The target is invasion protein IalB from Tritonibacter scottomollicae.

Target sequence: MNILHKTLPSLALVMALAAPAAAQDVAASDTSNDGPDMTTSVYRDWTLRCQKAETGPAPLCEITQSLQQQENKQFIARLVVGTPQETDETHLLAQLPAGVWLQAAPKLRLEGGLDIDLTYTRCQQVCAATTSLSEAELDALRASTSPATLVFRIQAEQDLEFPISLQGFDQALAATH

Starting minibinder sequence: RWVLGEIEAPTDKAEIKAKFERILEAIEEYAEENGLTIVDTDSAEEALEAFLDAVDGKIDGPLRFYVKLN

Backbone model:
């Protein structure tokens, strides 16, 4: 019985080949019915990005801030905060230039002296450093009204320091849900 | 392929323009990560200009715009 019903699609396809209408709808409906592959929003100095997950119904969201030199827009660093799909923990990731001094862990320093230490994990075109964020660290980031400081070393005794705005961090992070 | 940019209703035109540029930068980063390119930004720029023209009329909603990728 079910095998005979499956042969009906063949007969229906022969008869109802209103393919012209389906072809028109494919072009028009791709933008209106499927929704975008990715959305992005700006919350002051933080950018939210959400994209469809390959598995599961919930989108994958993260917030980012990129640092560039003022004169030439050259990449300095990029910070990413989100919850990786395989954990329930919020993580901070820093993308730093190749050539960093790997023996000195990079850190994000908050006003008041709280240091969030990251661990280098991999270098390719850039070096990645990551850490999980505790609730206390997240609360400090959400509450801060002053910039944090990204610190990383490029030579044995030369640290670089860059201000990281926390304006919009709380709002952007809240929107990841 | 399509991406959606969104700007919450800000207080002035310079802020809207700055956020628009930052969203375009984020879309460029996404495209590069995925081996894609932006086809053009014409419809997004038209949406921005229409929104800027209406902002003194106290718009209540966000600016939303689409950018097509290859």
């Amino acid at each position: 019985m079910n095998i005979l019903h499956k042969t009906l699609p063949s007969l229906a396809l022969v008869m109802a080949l209103a393919a012209p209408a389906a072809a028109q709808d494919v072009a028009a409906s791709d933008t209106s019915n499927d929704g975008p592959d990715m959305t992005t929003s700006v919350y002051r100095d933080w950018t939210l990005r959400c994209q469809k997950a390959e598995t599961g119904p919930a989108p994958l969201c993260e917030i980012t801030q990129s640092l560039q030199q003022q004169e030439n827009k050259q990449f300095i660093a990029r910070l990413v905060v989100g919850t990786p799909q395989e954990t329930d923990e919020t993580h901070l990731l820093a993308q730093l230039p190749a050539g960093v001094w790997l023996q000195a862990a990079p850190k994000l320093r908050l006003e008041g002296g709280l240091d969030i230490d990251l661990t280098y994990t991999r270098c390719q075109q850039v070096c990645a450093a990551t850490t999980s964020l505790s609730e206390a660290e997240l609360d400090a980031l959400r509450a801060s009204t002053s910039p944090a400081t990204l610190v990383f070393r490029i030579q044995a005794e030369q640290d670089l320091e860059f201000p990281i705005s926390l304006q919009g961090f709380d709002q952007a992070l809240a929107a990841t849900h | 392929r399509w991406v959606l940019g969104e700007i919450e209703a800000p207080t002035d035109k310079a802020e809207i323009k700055a956020k628009f540029e930052r969203i375009l930068e984020a879309i460029e980063e996404y495209a590069e990560e995925n081996g894609l390119t932006i086809v053009d930004t014409d419809s997004a720029e038209e949406a921005l200009e229409a929104f800027l023209d209406a902002v003194d009329g106290k718009i209540d909603g966000p600016l939303r715009f689409y950018v097509k990728l290859n």

All structures, and all gains or losses in binding, are computed predictions rather than measurements.

The first variant substitutes V to A at position 3, in the binder's first strand, where valine rests against target M38. It ranks far better and becomes the current lead. Alanine only grazes target P36 and M38, but the binder repositions: its R1, R22 and A26 gain contacts with target D37, T47 and T40, respectively, while its E33 loses a salt bridge to target R78. The smaller side chain probably lets strand and helix settle more snugly.

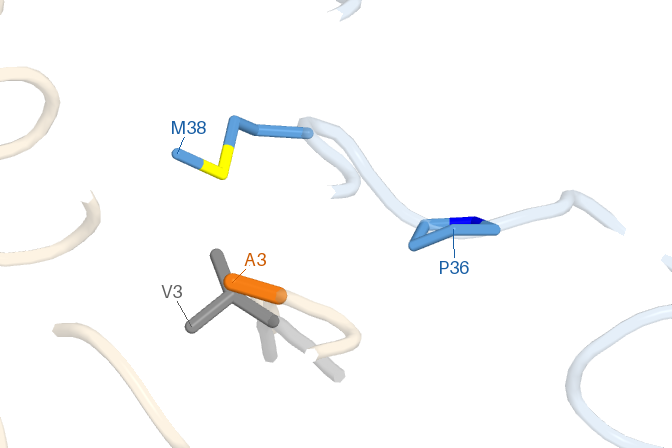
V to A at position 3 near target P36 and M38, with the old binder overlaid on the new pose (old side chain gray, new orange, target blue). Throughout, dashed lines are the polar contacts of just the one model drawn; the description keeps to bonds found in a majority of the models.

In the binder's first helix, K to Y at position 19 replaces a lysine lying against target V42. The ranking is essentially unchanged, so the current lead stays. Tyrosine reaches target R44 as well as V42, with no evident benefit here.

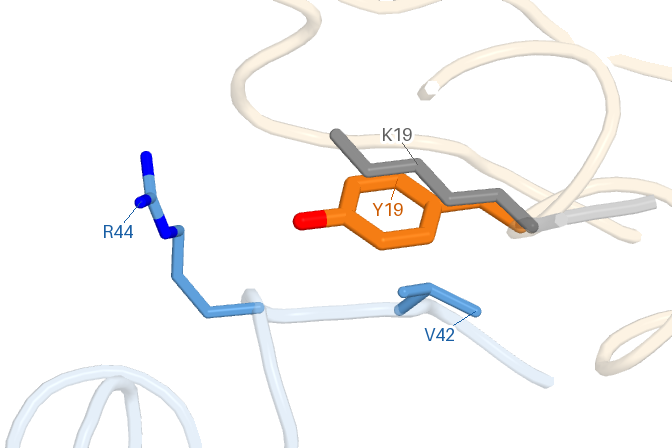
K to Y at position 19, beside target V42 and R44.

I to V at position 27 shortens a helix residue that contacts target M38 and T40. This variant ranks worse and is set aside. Valine scarcely reaches either residue, suggesting that isoleucine's extra carbon fills useful space.

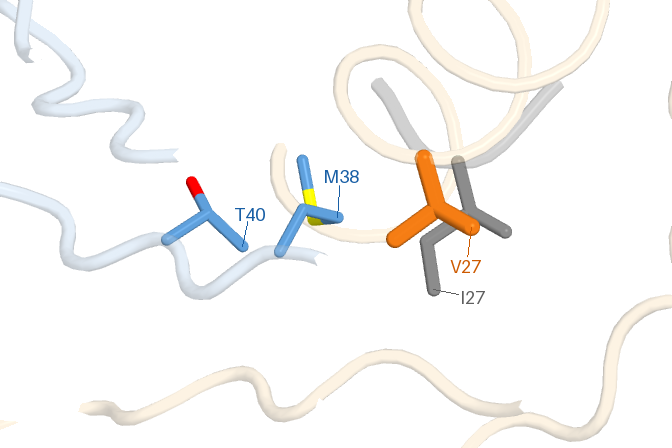
I to V at position 27, beside target M38 and T40.

The next variant pairs K to Y at position 19 with I to A at position 23. Both original helix residues touch target V42, and the isoleucine also meets T40. The pair ranks better, and both substitutions enter the current lead. Tyrosine again spans target V42 and R44, alanine only brushes T40 and V42, and binder R22 loses its contacts with target V42 and D45. Since tyrosine alone made little difference, the gain appears to depend on reduced bulk at position 23, perhaps in concert with the ring.

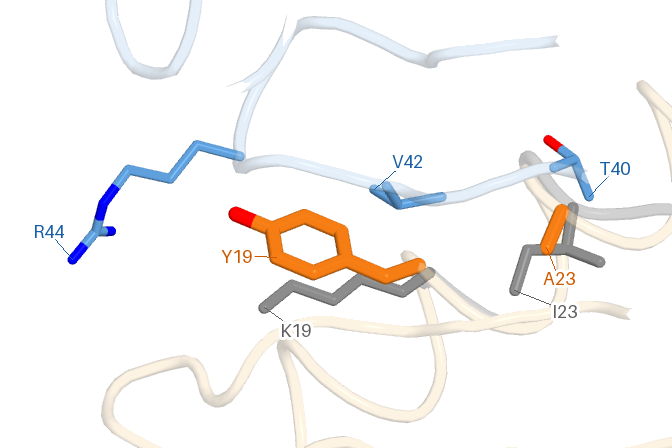
K to Y at position 19 and I to A at position 23, with target T40, V42 and R44.

Further along the helix, Y to H at position 30 accompanies E to L at position 33. The tyrosine lies against target M38, R49 and Q51, and the glutamate forms a salt bridge with R49. The result ranks far worse than the current lead. Histidine touches target M38, R49 and C50 and hydrogen-bonds to Q51, while leucine hardly meets R49. Despite new contacts elsewhere, binder A26 leaves target T40 and binder I27 leaves target M38. The lost charge pair and disturbed helix packing are plausible causes, but the two substitutions cannot be separated.

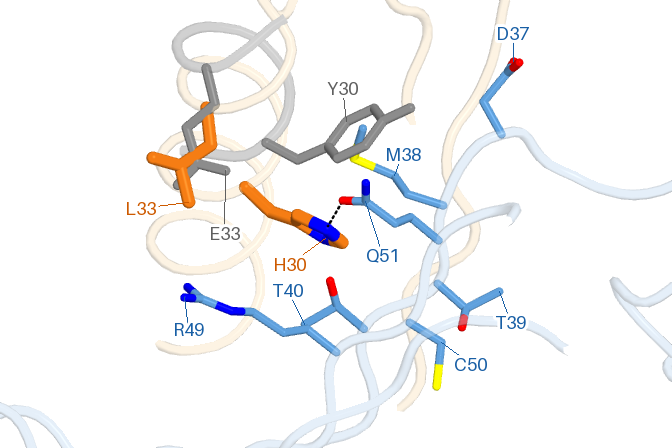
Y to H at position 30 and E to L at position 33, with target residues including M38, R49, C50 and Q51.

At the binder's N-terminus, R to Y at position 1 is combined with W to K at position 2. The arginine forms a salt bridge with target D37; the tryptophan covers target G35 and P36 and hydrogen-bonds to D37 through its backbone. This variant ranks far worse and is dropped. No reliable placement of the binder emerges, so its new contacts are unknown. Removing a charge pair and a broad ring together may unfasten this end of the strand.

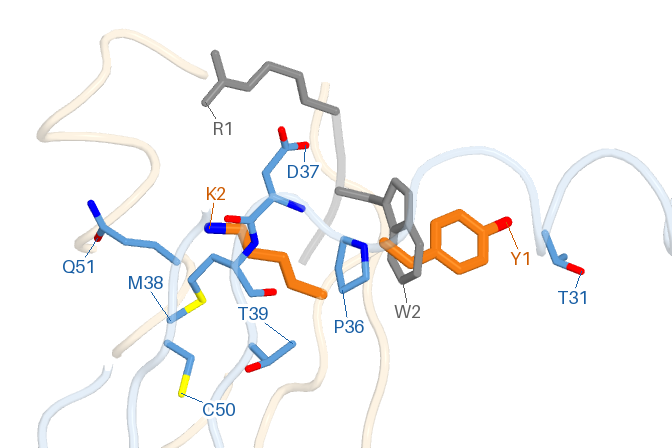
R to Y at position 1 and W to K at position 2, overlaid on the earlier design's pose, with target residues including P36, D37 and M38.

Another variant makes Y to R at position 30 and E to W at position 33, again replacing the ring against target M38, R49 and Q51 and the salt bridge to R49. Against the current lead, it ranks far worse. Arginine keeps contact with target M38 and Q51 and pairs with E62, but sits near the positively charged R49; tryptophan finds no stable partner. Binder E29 picks up a salt bridge to target R49, yet binder A26 and I27 again lose target T40 and M38. Charge repulsion and poorer helix seating may both contribute.

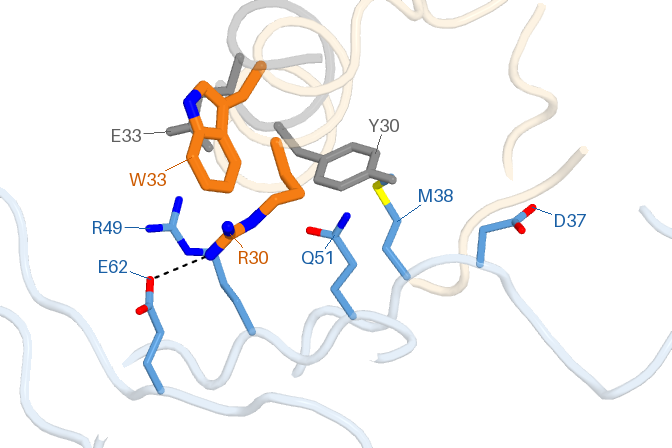
Y to R at position 30 and E to W at position 33, with target M38, R49, Q51 and E62.

E to Q at position 6 is tested with A to Q at position 23. The strand glutamate makes backbone hydrogen bonds with target T40 and V42 and also bonds to S41, while the helix alanine lightly touches T40 and V42. The combination ranks far worse and is not kept. Binder Q23 now presses against target T40 and V42, but Q6 retains only the backbone bond to T40, and binder E8 loses its backbone bond to V42. Renewed bulk at position 23 may pry the strands apart, although neither substitution is tested alone.

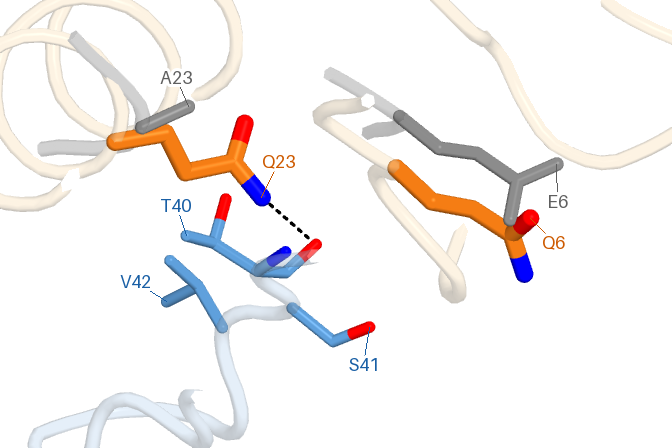
E to Q at position 6 and A to Q at position 23 near target T40, S41 and V42, with the old binder overlaid on the new pose.

Y to I at position 19 exchanges the ring that spans target V42 and R44 for a branched side chain. It ranks far worse, leaving the current lead in place. Isoleucine touches only V42, and binder E6 and E8 both lose their backbone bonds to that target residue. The cost seems to spread from the helix to the strand pairing as the binder moves.

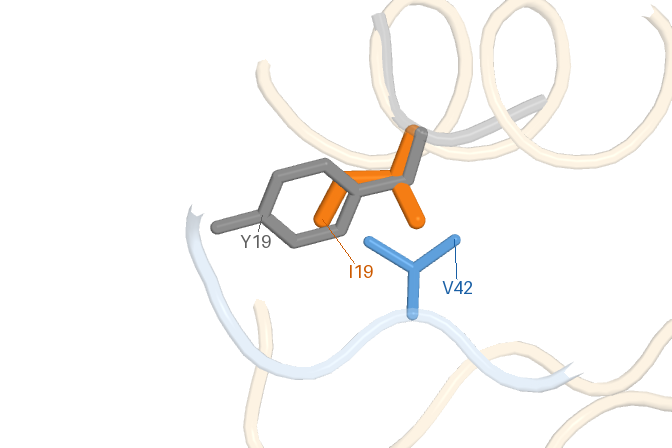
Y to I at position 19 near target V42, with the old binder overlaid on the new pose.

With Y to E at position 19, an acid replaces the same ring against target V42 and R44. The variant ranks worse, so tyrosine stays. Glutamate contacts V42 but forms no salt bridge with R44. Binder R22 gains a salt bridge to target D45, while binder W2 loses a hydrogen bond to target D37. The backbone bonds to V42 survive, which may explain why the penalty is milder than with isoleucine.

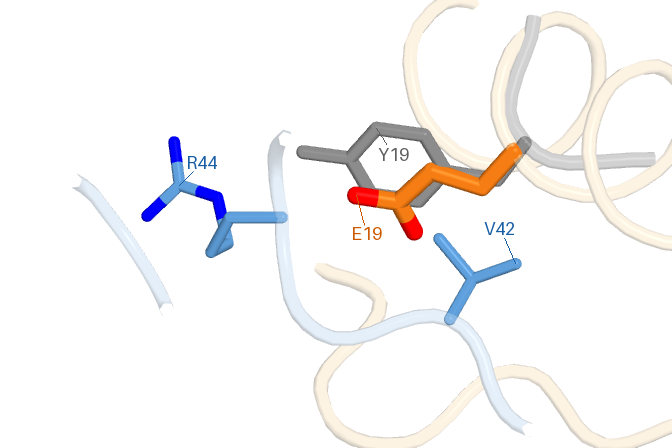
Y to E at position 19 near target V42 and R44, with the old binder overlaid on the new pose.

L to T at position 4 comes together with Y to N at position 30. The strand leucine rests on target P36 and T39, and the helix tyrosine on M38, R49 and Q51. This pair ranks far worse and is discarded. Threonine preserves the backbone bonds to target M38 and T40 but loses T39, and asparagine loses Q51. Binder A26 and I27 once more slip from target T40 and M38. That slip accompanies every replacement of binder Y30, suggesting that the ring helps seat the helix, though a second substitution is always present.

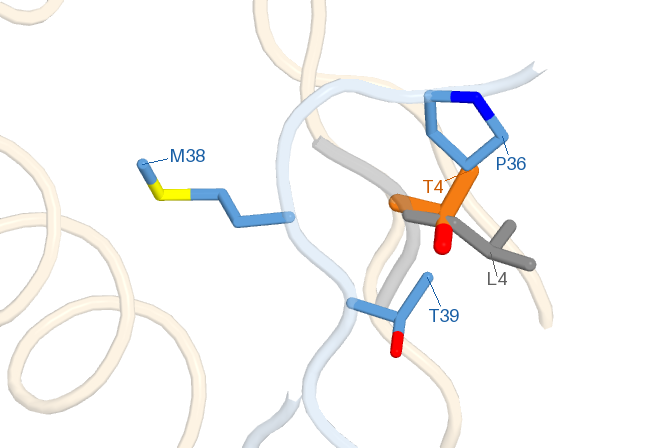
L to T at position 4 near target P36, M38 and T39, with the old binder overlaid on the new pose.

R to I at position 1 and E to F at position 6 replace, respectively, the salt-bridge partner of target D37 and a hydrogen-bond partner of target S41. Together they rank far worse than the current lead. The new side chains still touch those residues and the backbone pairing holds, but both polar interactions disappear. Binder W2 also loses target G35, and binder Y30 loses target R49. Nonpolar contact appears to be a poor substitute at one or both sites.

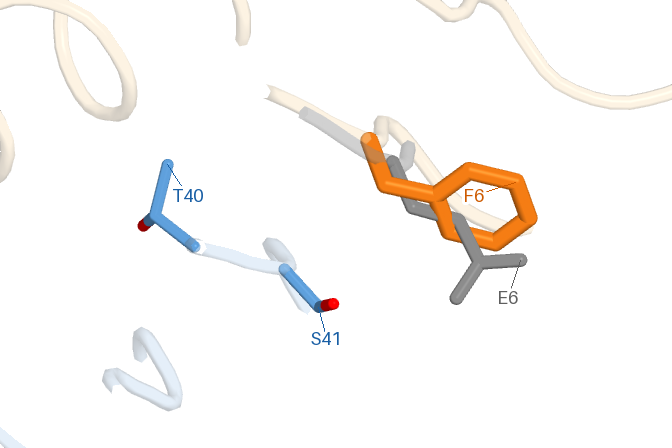
E to F at position 6, beside target T40 and S41.

E to S at position 6 shortens the strand residue that bonds to target S41 and pairs with the backbone of T40 and V42. Ranking better, this variant becomes the current lead. Serine keeps these hydrogen bonds, and binder R22 regains contact with target D45. A small hydroxyl side chain may satisfy S41 without the flexibility and charge of glutamate.

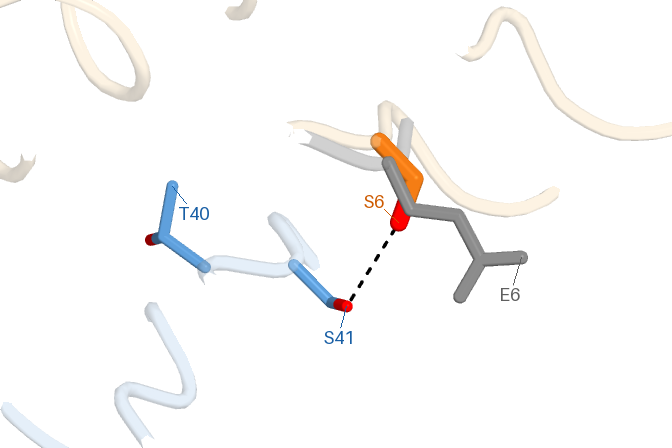
E to S at position 6, beside target T40 and S41.

On this background, Y to E at position 19 again removes the ring from target V42 and R44. This time the variant ranks about level with the current lead, which is retained. Glutamate touches only V42; binder A9 now meets target R44, and binder R22 loses its packing against target D45. The A9 contact may compensate for the ring, so the value of tyrosine seems to depend on the surrounding sequence.

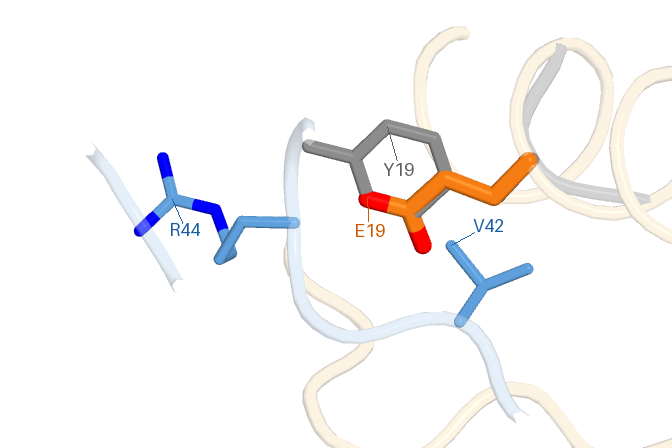
Y to E at position 19 beside target V42 and R44, with the old binder superposed on the new pose.

L to K at position 4 introduces a charge where leucine lies against target P36 and T39. It ranks worse and is not adopted. Lysine keeps those contacts and the backbone bonds to target M38 and T40, so local contacts do not explain the result. The binder does move, which may matter: its W2 loses a hydrogen bond to target D37, and its I7 leaves target V42 as its E8 gains contact there.

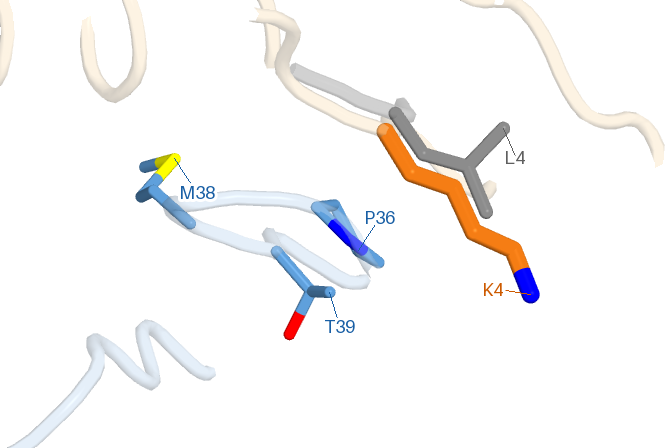
L to K at position 4 near target P36, M38 and T39, with the old binder overlaid on the new pose.

The best design overall carries V to A at position 3, E to S at position 6, K to Y at position 19 and I to A at position 23. It ranks far better than the starting design, and its interface is predicted with confidence.

Final sequence: RWALGSIEAPTDKAEIKAYFERALEAIEEYAEENGLTIVDTDSAEEALEAFLDAVDGKIDGPLRFYVKLN

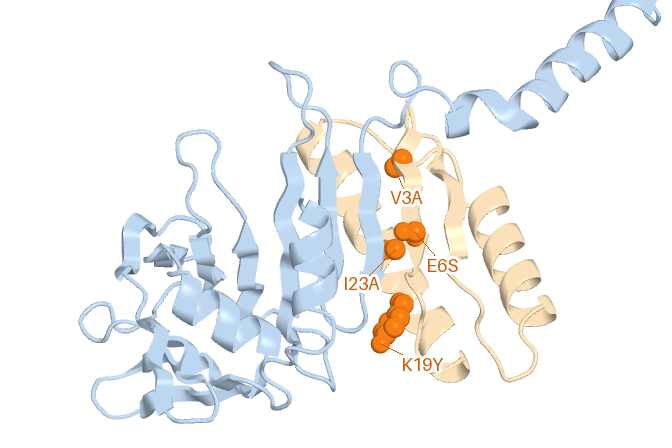
The final complex, with the target pale blue, the binder pale orange and side chains that differ from the start as orange spheres.

Against this target, the predictions favor a binder strand that pairs its backbone, through positions 2, 4, 6 and 8, with target D37, M38, T40 and V42, and a helix seated closely alongside. They prefer small side chains at binder positions 3 and 23, a small hydrogen-bonding residue at 6, and fuller aliphatic side chains at 4 and 27, namely leucine and isoleucine. Tyrosine at 19 suits target V42 and R44, although lysine or glutamate matches it in some backgrounds.

On the less direct evidence of paired substitutions, the predictions also favor large aromatic residues at binder position 2, over target G35 and P36, and at 30, over target M38, R49 and Q51. They likewise support arginine at 1 opposite target D37 and glutamate at 33 opposite target R49. They disfavor trading those charges for hydrophobic residues, restoring bulk at 23, shortening 27, or placing lysine at 4 or isoleucine at 19.